# Designing a minibinder for a C-methyltransferase domain-containing protein

Target, a C-methyltransferase domain-containing protein from *Parablautia intestinalis*: MTIIGLILFYNKEKTFYKKSIERKSLRMEKFWSYFSVLDRWLKLKENNQKLDKCLKDLGYERVAVYGLGKLGEHLIAELENSQVKVICGIDQNINKGLGDIVTFCVGDKLPDIDVVIVTPVHDFYEIRDKLKAYVKCDIISLDEIVLRSELMKGLK

Starting binder: MITKKELIEILKEINKKGILSEEEKRKYYEKLKKIFRENGGELAENDEGAYEILAALLSILMSKNLDKDIVEKVIKQ

The predicted pose of the binder on its target:
């Protein structure tokens, strides 16, 4: 193995190592974003606050839930039998459907809705940019709804 | 590690500007996401006030419009 061959091999390994660190850093960012939303949401529930009041105060009664992972599942469950109706879900993986909720892919024609609630809060801007081409209604993050709900009772 | 005081100063600067362009909001948002990634765990355990302000800043920057009432309520914490 030549000295030039060793240098090329070393640089290739360094590139792989940098990519691995970046992937782990992005996963950590996602984790803390989800933890933050869940922690604040749990505090609201401990104070008998539900997110439907905030959504109604914003004028949203018919909602679509983007992202049917754990946050989406919890949001749908919280809004069940509330004054806010979950009309459909939107997800990249149509097989993730949550029982009774009709699920669409991005680009499908949606029923009449007032707002899309984006539950992958760490990717909000990328998701909103994709959705803007296909929906005319407002697009908001779950994180914003949690914040606004906290402020309705005052931050403690 | 970032402090509650530093985060409130960022919030006041944003509030003073009033209307942020989409590009400005995304630049602040990406910067604050990195701070949250790097500090979130420490803040959640050791500085709940700073943690709450950082989380609120991220939420405000995702909002369609800056709401001065919301910004003022966050500052008063």

All structures and binding outcomes here are predicted from computer models of the complex, not measured.

## The binder's helix 3 and its neighbours

What happens when the binder has aspartate in place of Glu22 and tyrosine in place of Met62?

Prediction: The variant ranks about level with the starting design, which remains the reference for comparison. Asp22 keeps the salt bridge to target Arg128. Tyr62 still touches target Phe124, but trades Asp143 for Tyr125 and Ser141.

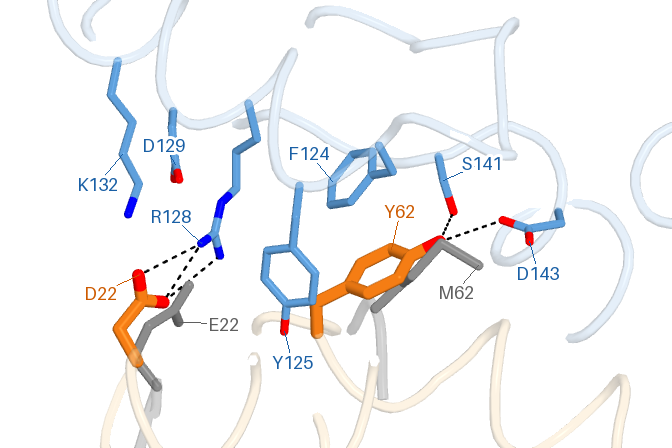
Binder Asp22 and Tyr62 near target Arg128 and Phe124, with old side chains gray, new ones orange and target residues blue. Dashes in these pictures mark polar contacts in a single prediction; a bond that most other predictions lack is treated as absent in the text.

What about lysine in place of Met62?

Prediction: This is expected to be a far stronger binder, and it becomes the reference. Like methionine, lysine lies against target Phe124, but its charged tip adds a salt bridge to Asp143 and a hydrogen bond to the Val121 backbone. Those polar partners probably explain the gain.

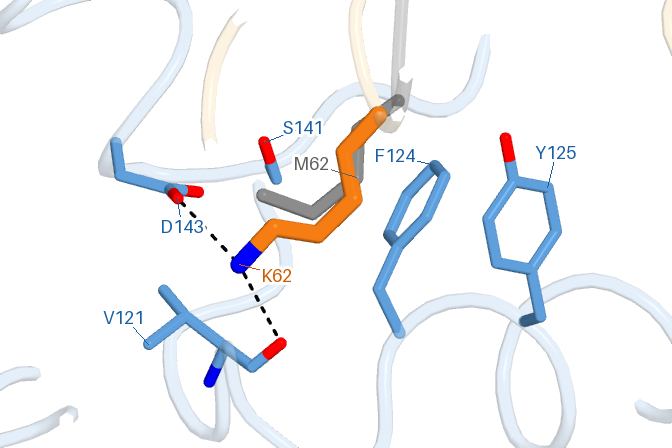
Binder Lys62 with target Val121, Phe124 and Asp143.

How does the binder fare with phenylalanine in place of Leu61, glutamate in place of Lys62 and asparagine in place of Gln77?

Prediction: It ranks far lower, with no reliable placement on the target. Glutamate would bring a negative charge toward target Asp143, a plausible cause, though the three substitutions cannot be separated.

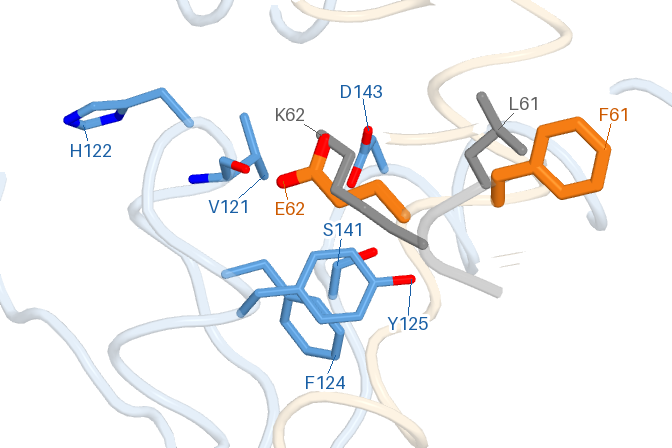
Binder Phe61 and Glu62, overlaid on the reference pose, near target Tyr125 and Asp143.

What follows from glycine in place of Phe36, tyrosine in place of Lys62 and tryptophan in place of Ile70?

Prediction: The variant underperforms badly in silico. Tyr62 preserves the hydrogen bond to target Val121 but cannot form the Asp143 salt bridge. Gly36 gives up contact with target Met28 and Glu29 and only grazes Trp32, while Trp70 still meets Leu151. Either loss could contribute.

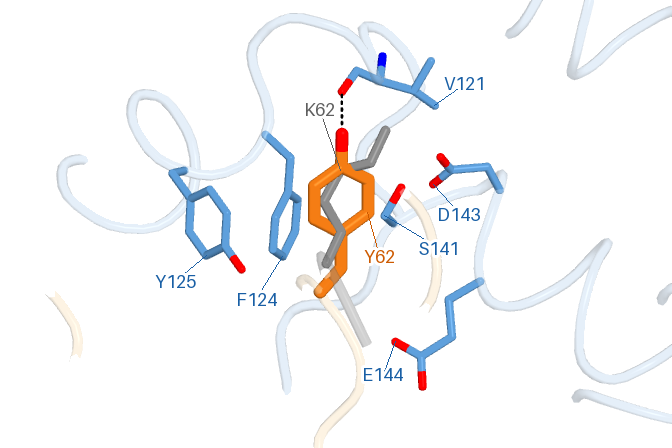
Binder Tyr62 with target Val121, Phe124 and Asp143.

## Helices 2 and 3 and the adjoining loop

What about aspartate in place of Phe36, threonine in place of Leu54 and leucine in place of Ala55?

Prediction: This ranks worse. Leu55 reaches target Ser36, but Thr54 loses contact with target Trp32 and Asp36 scarcely reaches it. Less nonpolar cover for that ring may be the cost.

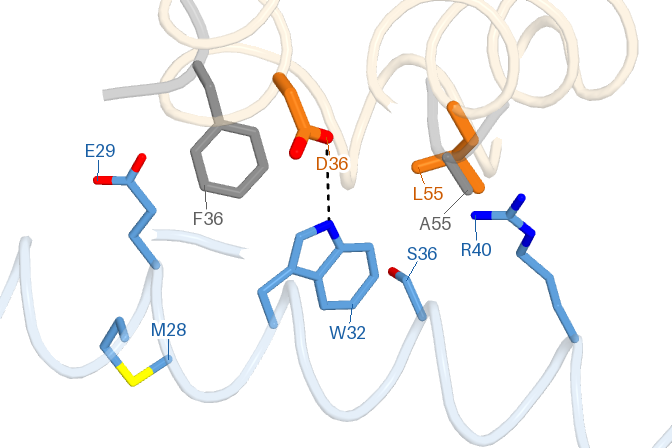
Binder Asp36 and Leu55 with target Trp32, Ser36 and Arg40.

Does aspartate in place of Glu22 matter on its own?

Prediction: The ranking hardly moves, so the reference keeps glutamate. The shorter acid forms the same salt bridge with target Arg128.

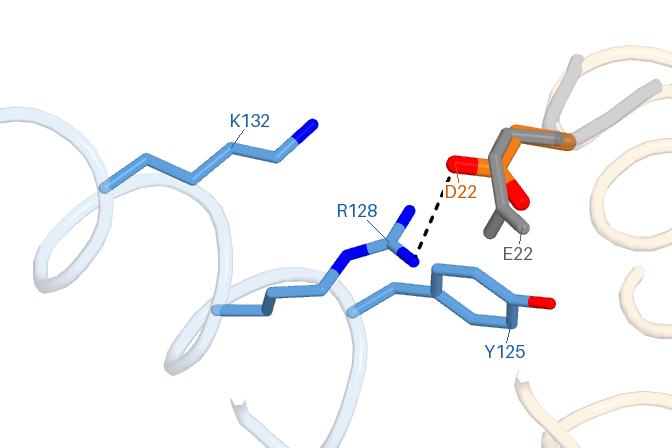
Binder Asp22 beside target Arg128.

What comes of phenylalanine in place of Arg26, histidine in place of Ser59 and leucine in place of Lys62?

Prediction: A much weaker binder is expected, and the model finds no dependable pose. The substitutions remove Arg26's salt bridge to target Asp129, Ser59's hydrogen bonds to Arg40 and Asp143, and Lys62's bridge to Asp143. Their separate costs are unknown.

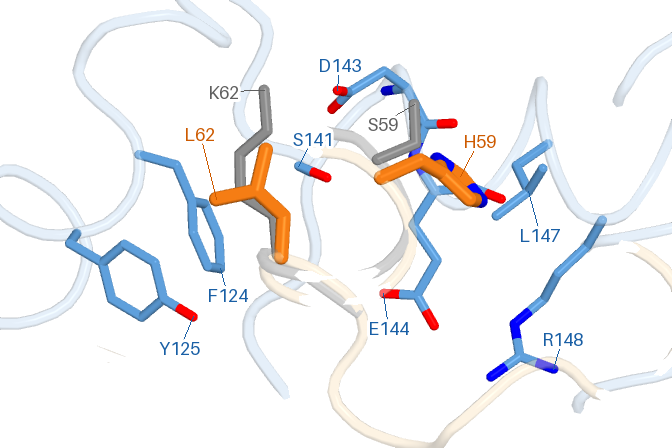
Binder His59 and Leu62, overlaid on the reference pose, near target Phe124 and Asp143.

What does tyrosine in place of Ser63 do?

Prediction: It ranks far worse. This loop serine sits against target Glu144. Tyrosine also reaches Arg148, but the binder shifts and its Tyr29 loses a hydrogen bond to the target's His122 backbone. The ring may be too bulky for the original fit.

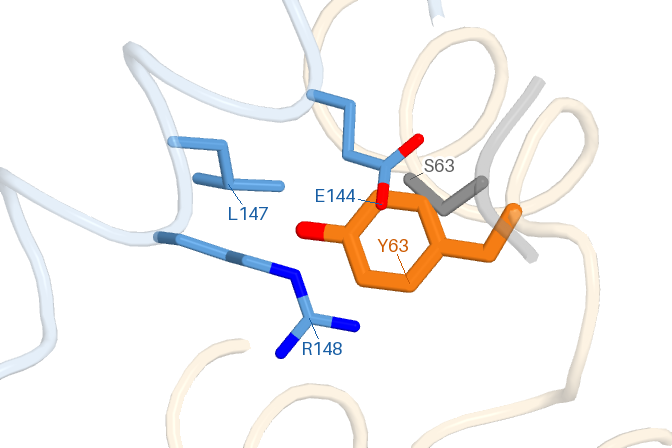
Binder Tyr63 with target Glu144 and Arg148.

## Around target Trp32 and Tyr125

How about glutamine in place of Phe36 and glutamate in place of Ile70?

Prediction: The pair outperforms the reference in silico and replaces it. Gln36 exchanges phenylalanine's nonpolar contacts for a hydrogen bond to target Ser33. In helix 4, Glu70 keeps contact with target Leu151 and adds a salt bridge to Arg148. Either substitution could be responsible.

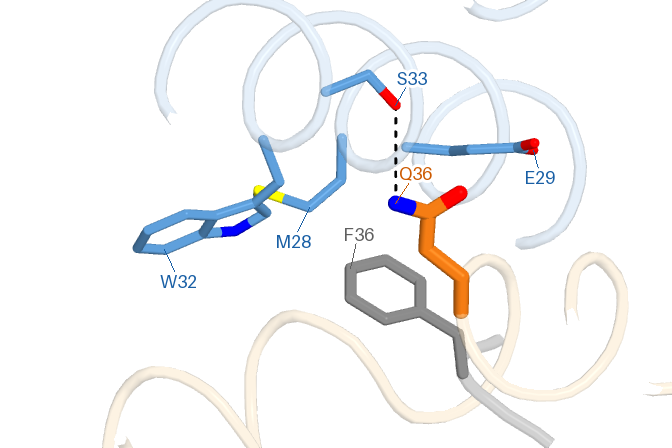
Binder Gln36 with target Trp32 and Ser33.

What changes with phenylalanine in place of Tyr51?

Prediction: The variant ranks much the same and is not kept. The hydrogen bond to the target's Trp32 backbone goes, but the ring rests against Trp32, Phe35 and Ser36, suggesting that the hydroxyl is dispensable.

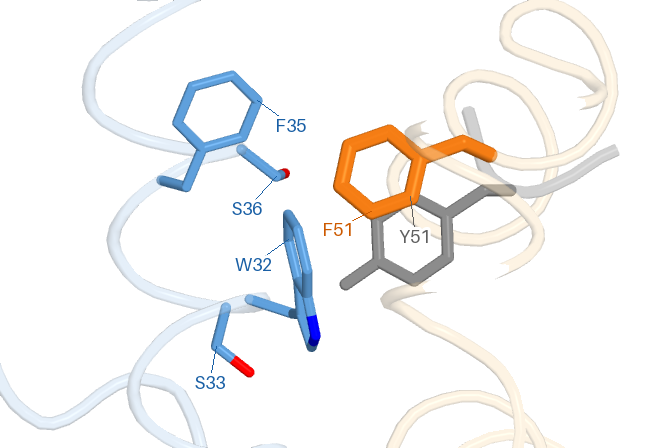
Binder Phe51 with target Trp32, Phe35 and Ser36.

And glutamate in place of Tyr51?

Prediction: This ranks far lower and has no trustworthy pose. Since phenylalanine is tolerated, the likely problem is swapping an aromatic ring for a charge beside target Trp32.

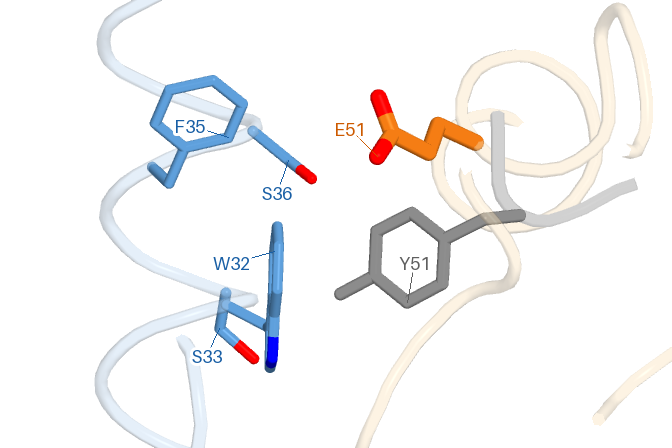
Binder Glu51, overlaid on the reference pose, near target Trp32 and Phe35.

What is the effect of glutamate in place of Lys25?

Prediction: The variant is expected to be a far weaker binder, and its placement is uncertain. Lys25 only brushes target Tyr125, so its contacts do not explain the drop. Reversing the charge might disturb the binder's own helix 2 or the local electrostatics.

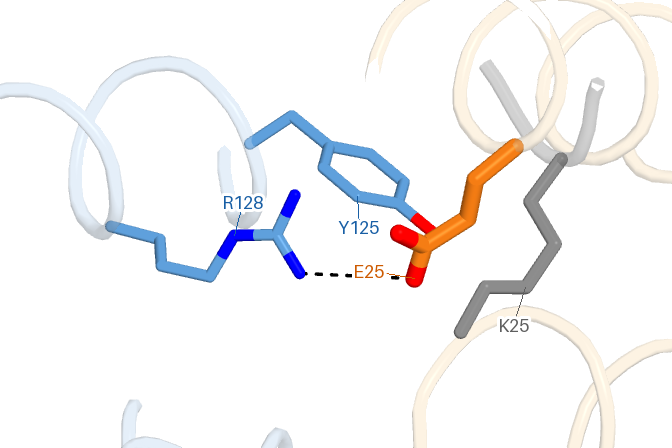
Binder position 25, changed to glutamate, with target Tyr125 and Arg128.

## Helix 4 and the approach to it

What happens with leucine in place of Glu70?

Prediction: It ranks higher and becomes the reference. Leucine cannot form the salt bridge to target Arg148, but nestles among Leu147, Arg148, Leu151 and Met152, while binder Asp67 takes over the bridge. This largely hydrophobic patch seems to suit leucine's character and shape.

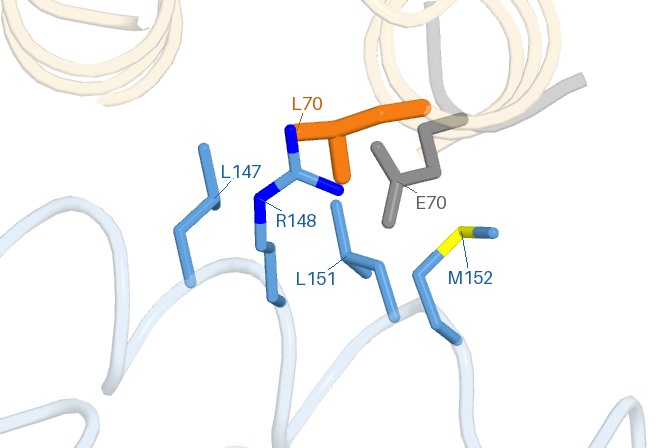
Binder Leu70 with target Leu147, Arg148, Leu151 and Met152.

What about lysine in place of Leu61 and asparagine in place of Ser63?

Prediction: The variant ranks far worse and lacks a credible pose. In the reference, Ser63 hydrogen-bonds to target Glu144 and Arg148, and Leu61's backbone to Tyr125. A larger residue at 63 or a charge at 61 could upset this arrangement.

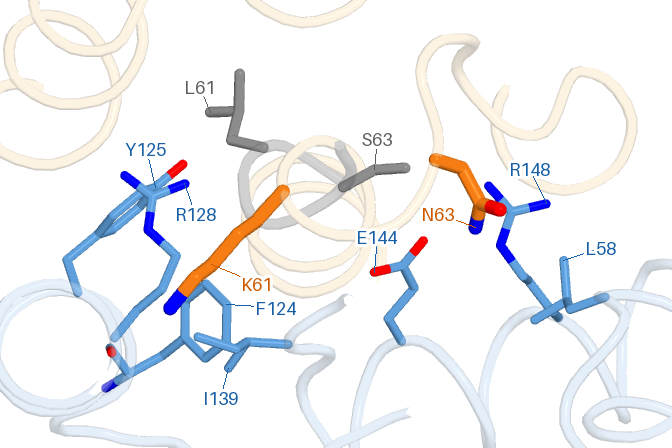
Binder Lys61 and Asn63, overlaid on the reference pose, near target Tyr125, Glu144 and Arg148.

How do glycine in place of Ser63 and alanine in place of Leu70 fare?

Prediction: Together they underperform by a wide margin in silico. Gly63 lacks serine's hydrogen-bonding hydroxyl, and Ala70 only skims target Leu151 and Leu155. Both sites lose contact, so neither can be singled out.

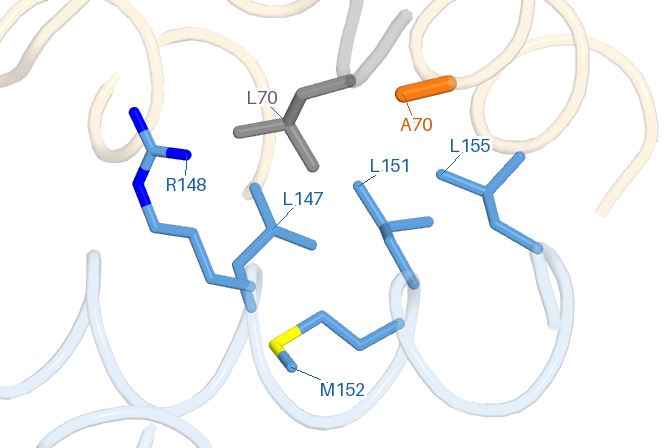
Binder Ala70 near target Leu151 and Leu155.

What results from leucine in place of Ile53, leucine in place of Ile60 and asparagine in place of Lys76?

Prediction: This ranks lower. Position 60 touches target Leu147 before and after, and the other two make no lasting contact with the target. The contacts offer no clear explanation.

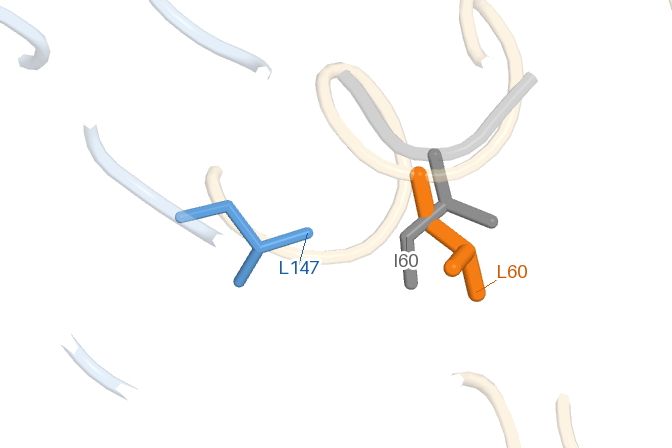
Binder Leu60 beside target Leu147.

## Back to helices 2 and 3

How does aspartate in place of Glu22 do in the current reference?

Prediction: The ranking is essentially unchanged, and the reference stands. Either acid pairs with target Arg128.

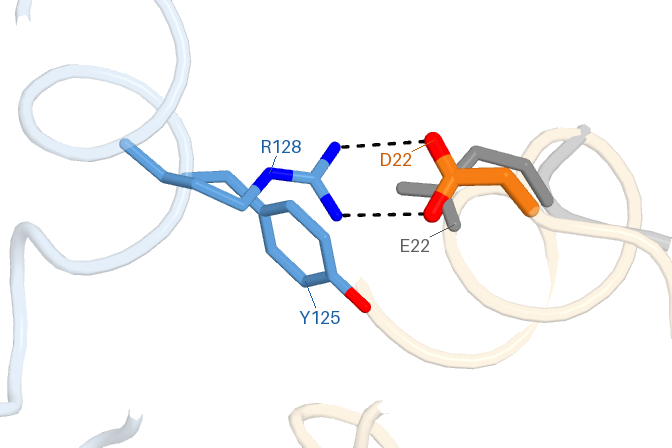
Binder Asp22 with target Tyr125 and Arg128.

What about tryptophan in place of Lys62?

Prediction: A far weaker binder is expected. Tryptophan lies against target Phe124, Tyr125 and Arg128, but loses the bonds to Val121 and Asp143. The pose shifts, and binder Arg26 loses its bridge to target Asp129. Aromatic contact apparently cannot replace lysine's charged tip.

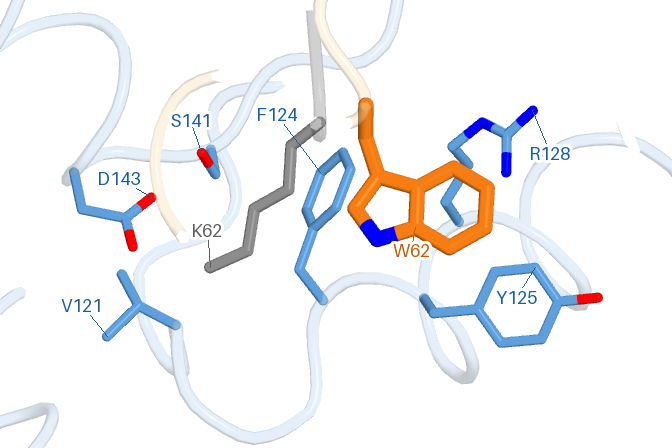
Binder Trp62 with target Phe124, Tyr125 and Asp143.

What happens with aspartate in place of Glu22, phenylalanine in place of Tyr51 and methionine in place of Ala55?

Prediction: The variant ranks better and becomes the reference. Asp22 still pairs with target Arg128, and Phe51 meets Trp32 and Ser36. Where alanine hardly reached target Ser36, Met55 lies across Ser33 and Ser36. The first two substitutions were neutral separately, which points toward methionine, though it is never tested alone.

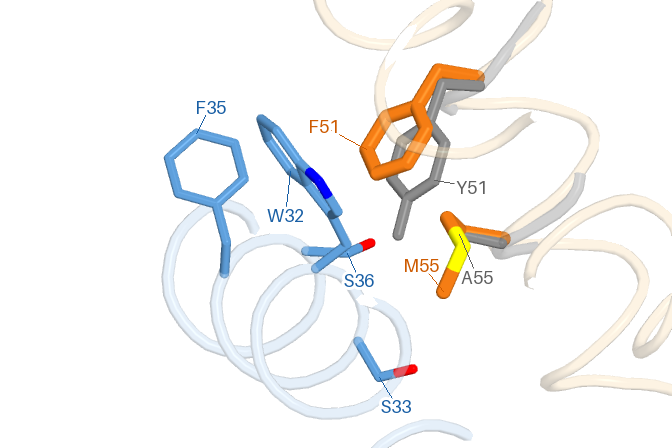
Binder Phe51 and Met55 with target Trp32, Ser33 and Ser36.

## The resulting interface

This last variant is the best overall, ranking far above the start with a confidently modelled interface. It carries Asp22, Gln36, Phe51, Met55, Lys62 and Leu70.

Final binder: MITKKELIEILKEINKKGILSDEEKRKYYEKLKKIQRENGGELAENDEGAFEILMALLSILKSKNLDKDLVEKVIKQ

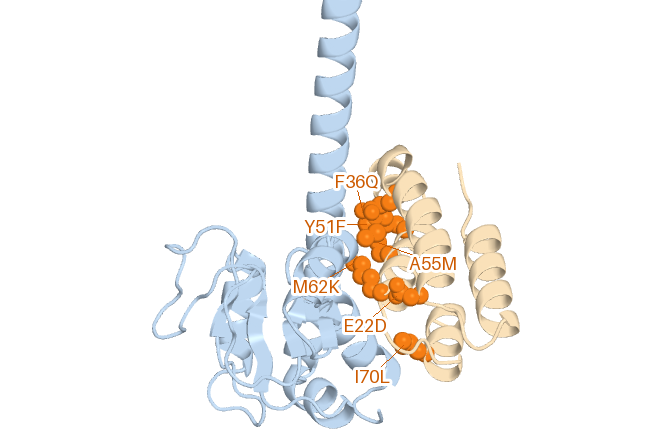
The final complex, target pale blue and binder pale orange, with side chains that differ from the start as orange spheres.

The predictions most clearly favor lysine at binder position 62, lying along target Phe124 and bonding to Asp143 and the Val121 backbone. They also favor an aromatic ring at 51 against target Trp32, leucine at 70 on the patch around target Leu151, and a small serine at 63 beside target Glu144 and Arg148.

At binder position 22, either acid serves target Arg128. Glutamine at 36 and methionine at 55 appear to suit target Ser33 and Ser36, though each is supported only in combination. Binder Arg26 and Ser59 maintain polar links to target Asp129 and Asp143, but are never tested individually.

The predictions argue against glutamate at binder positions 25 and 51, a bulky ring at 63, and giving up the positive charge at 62.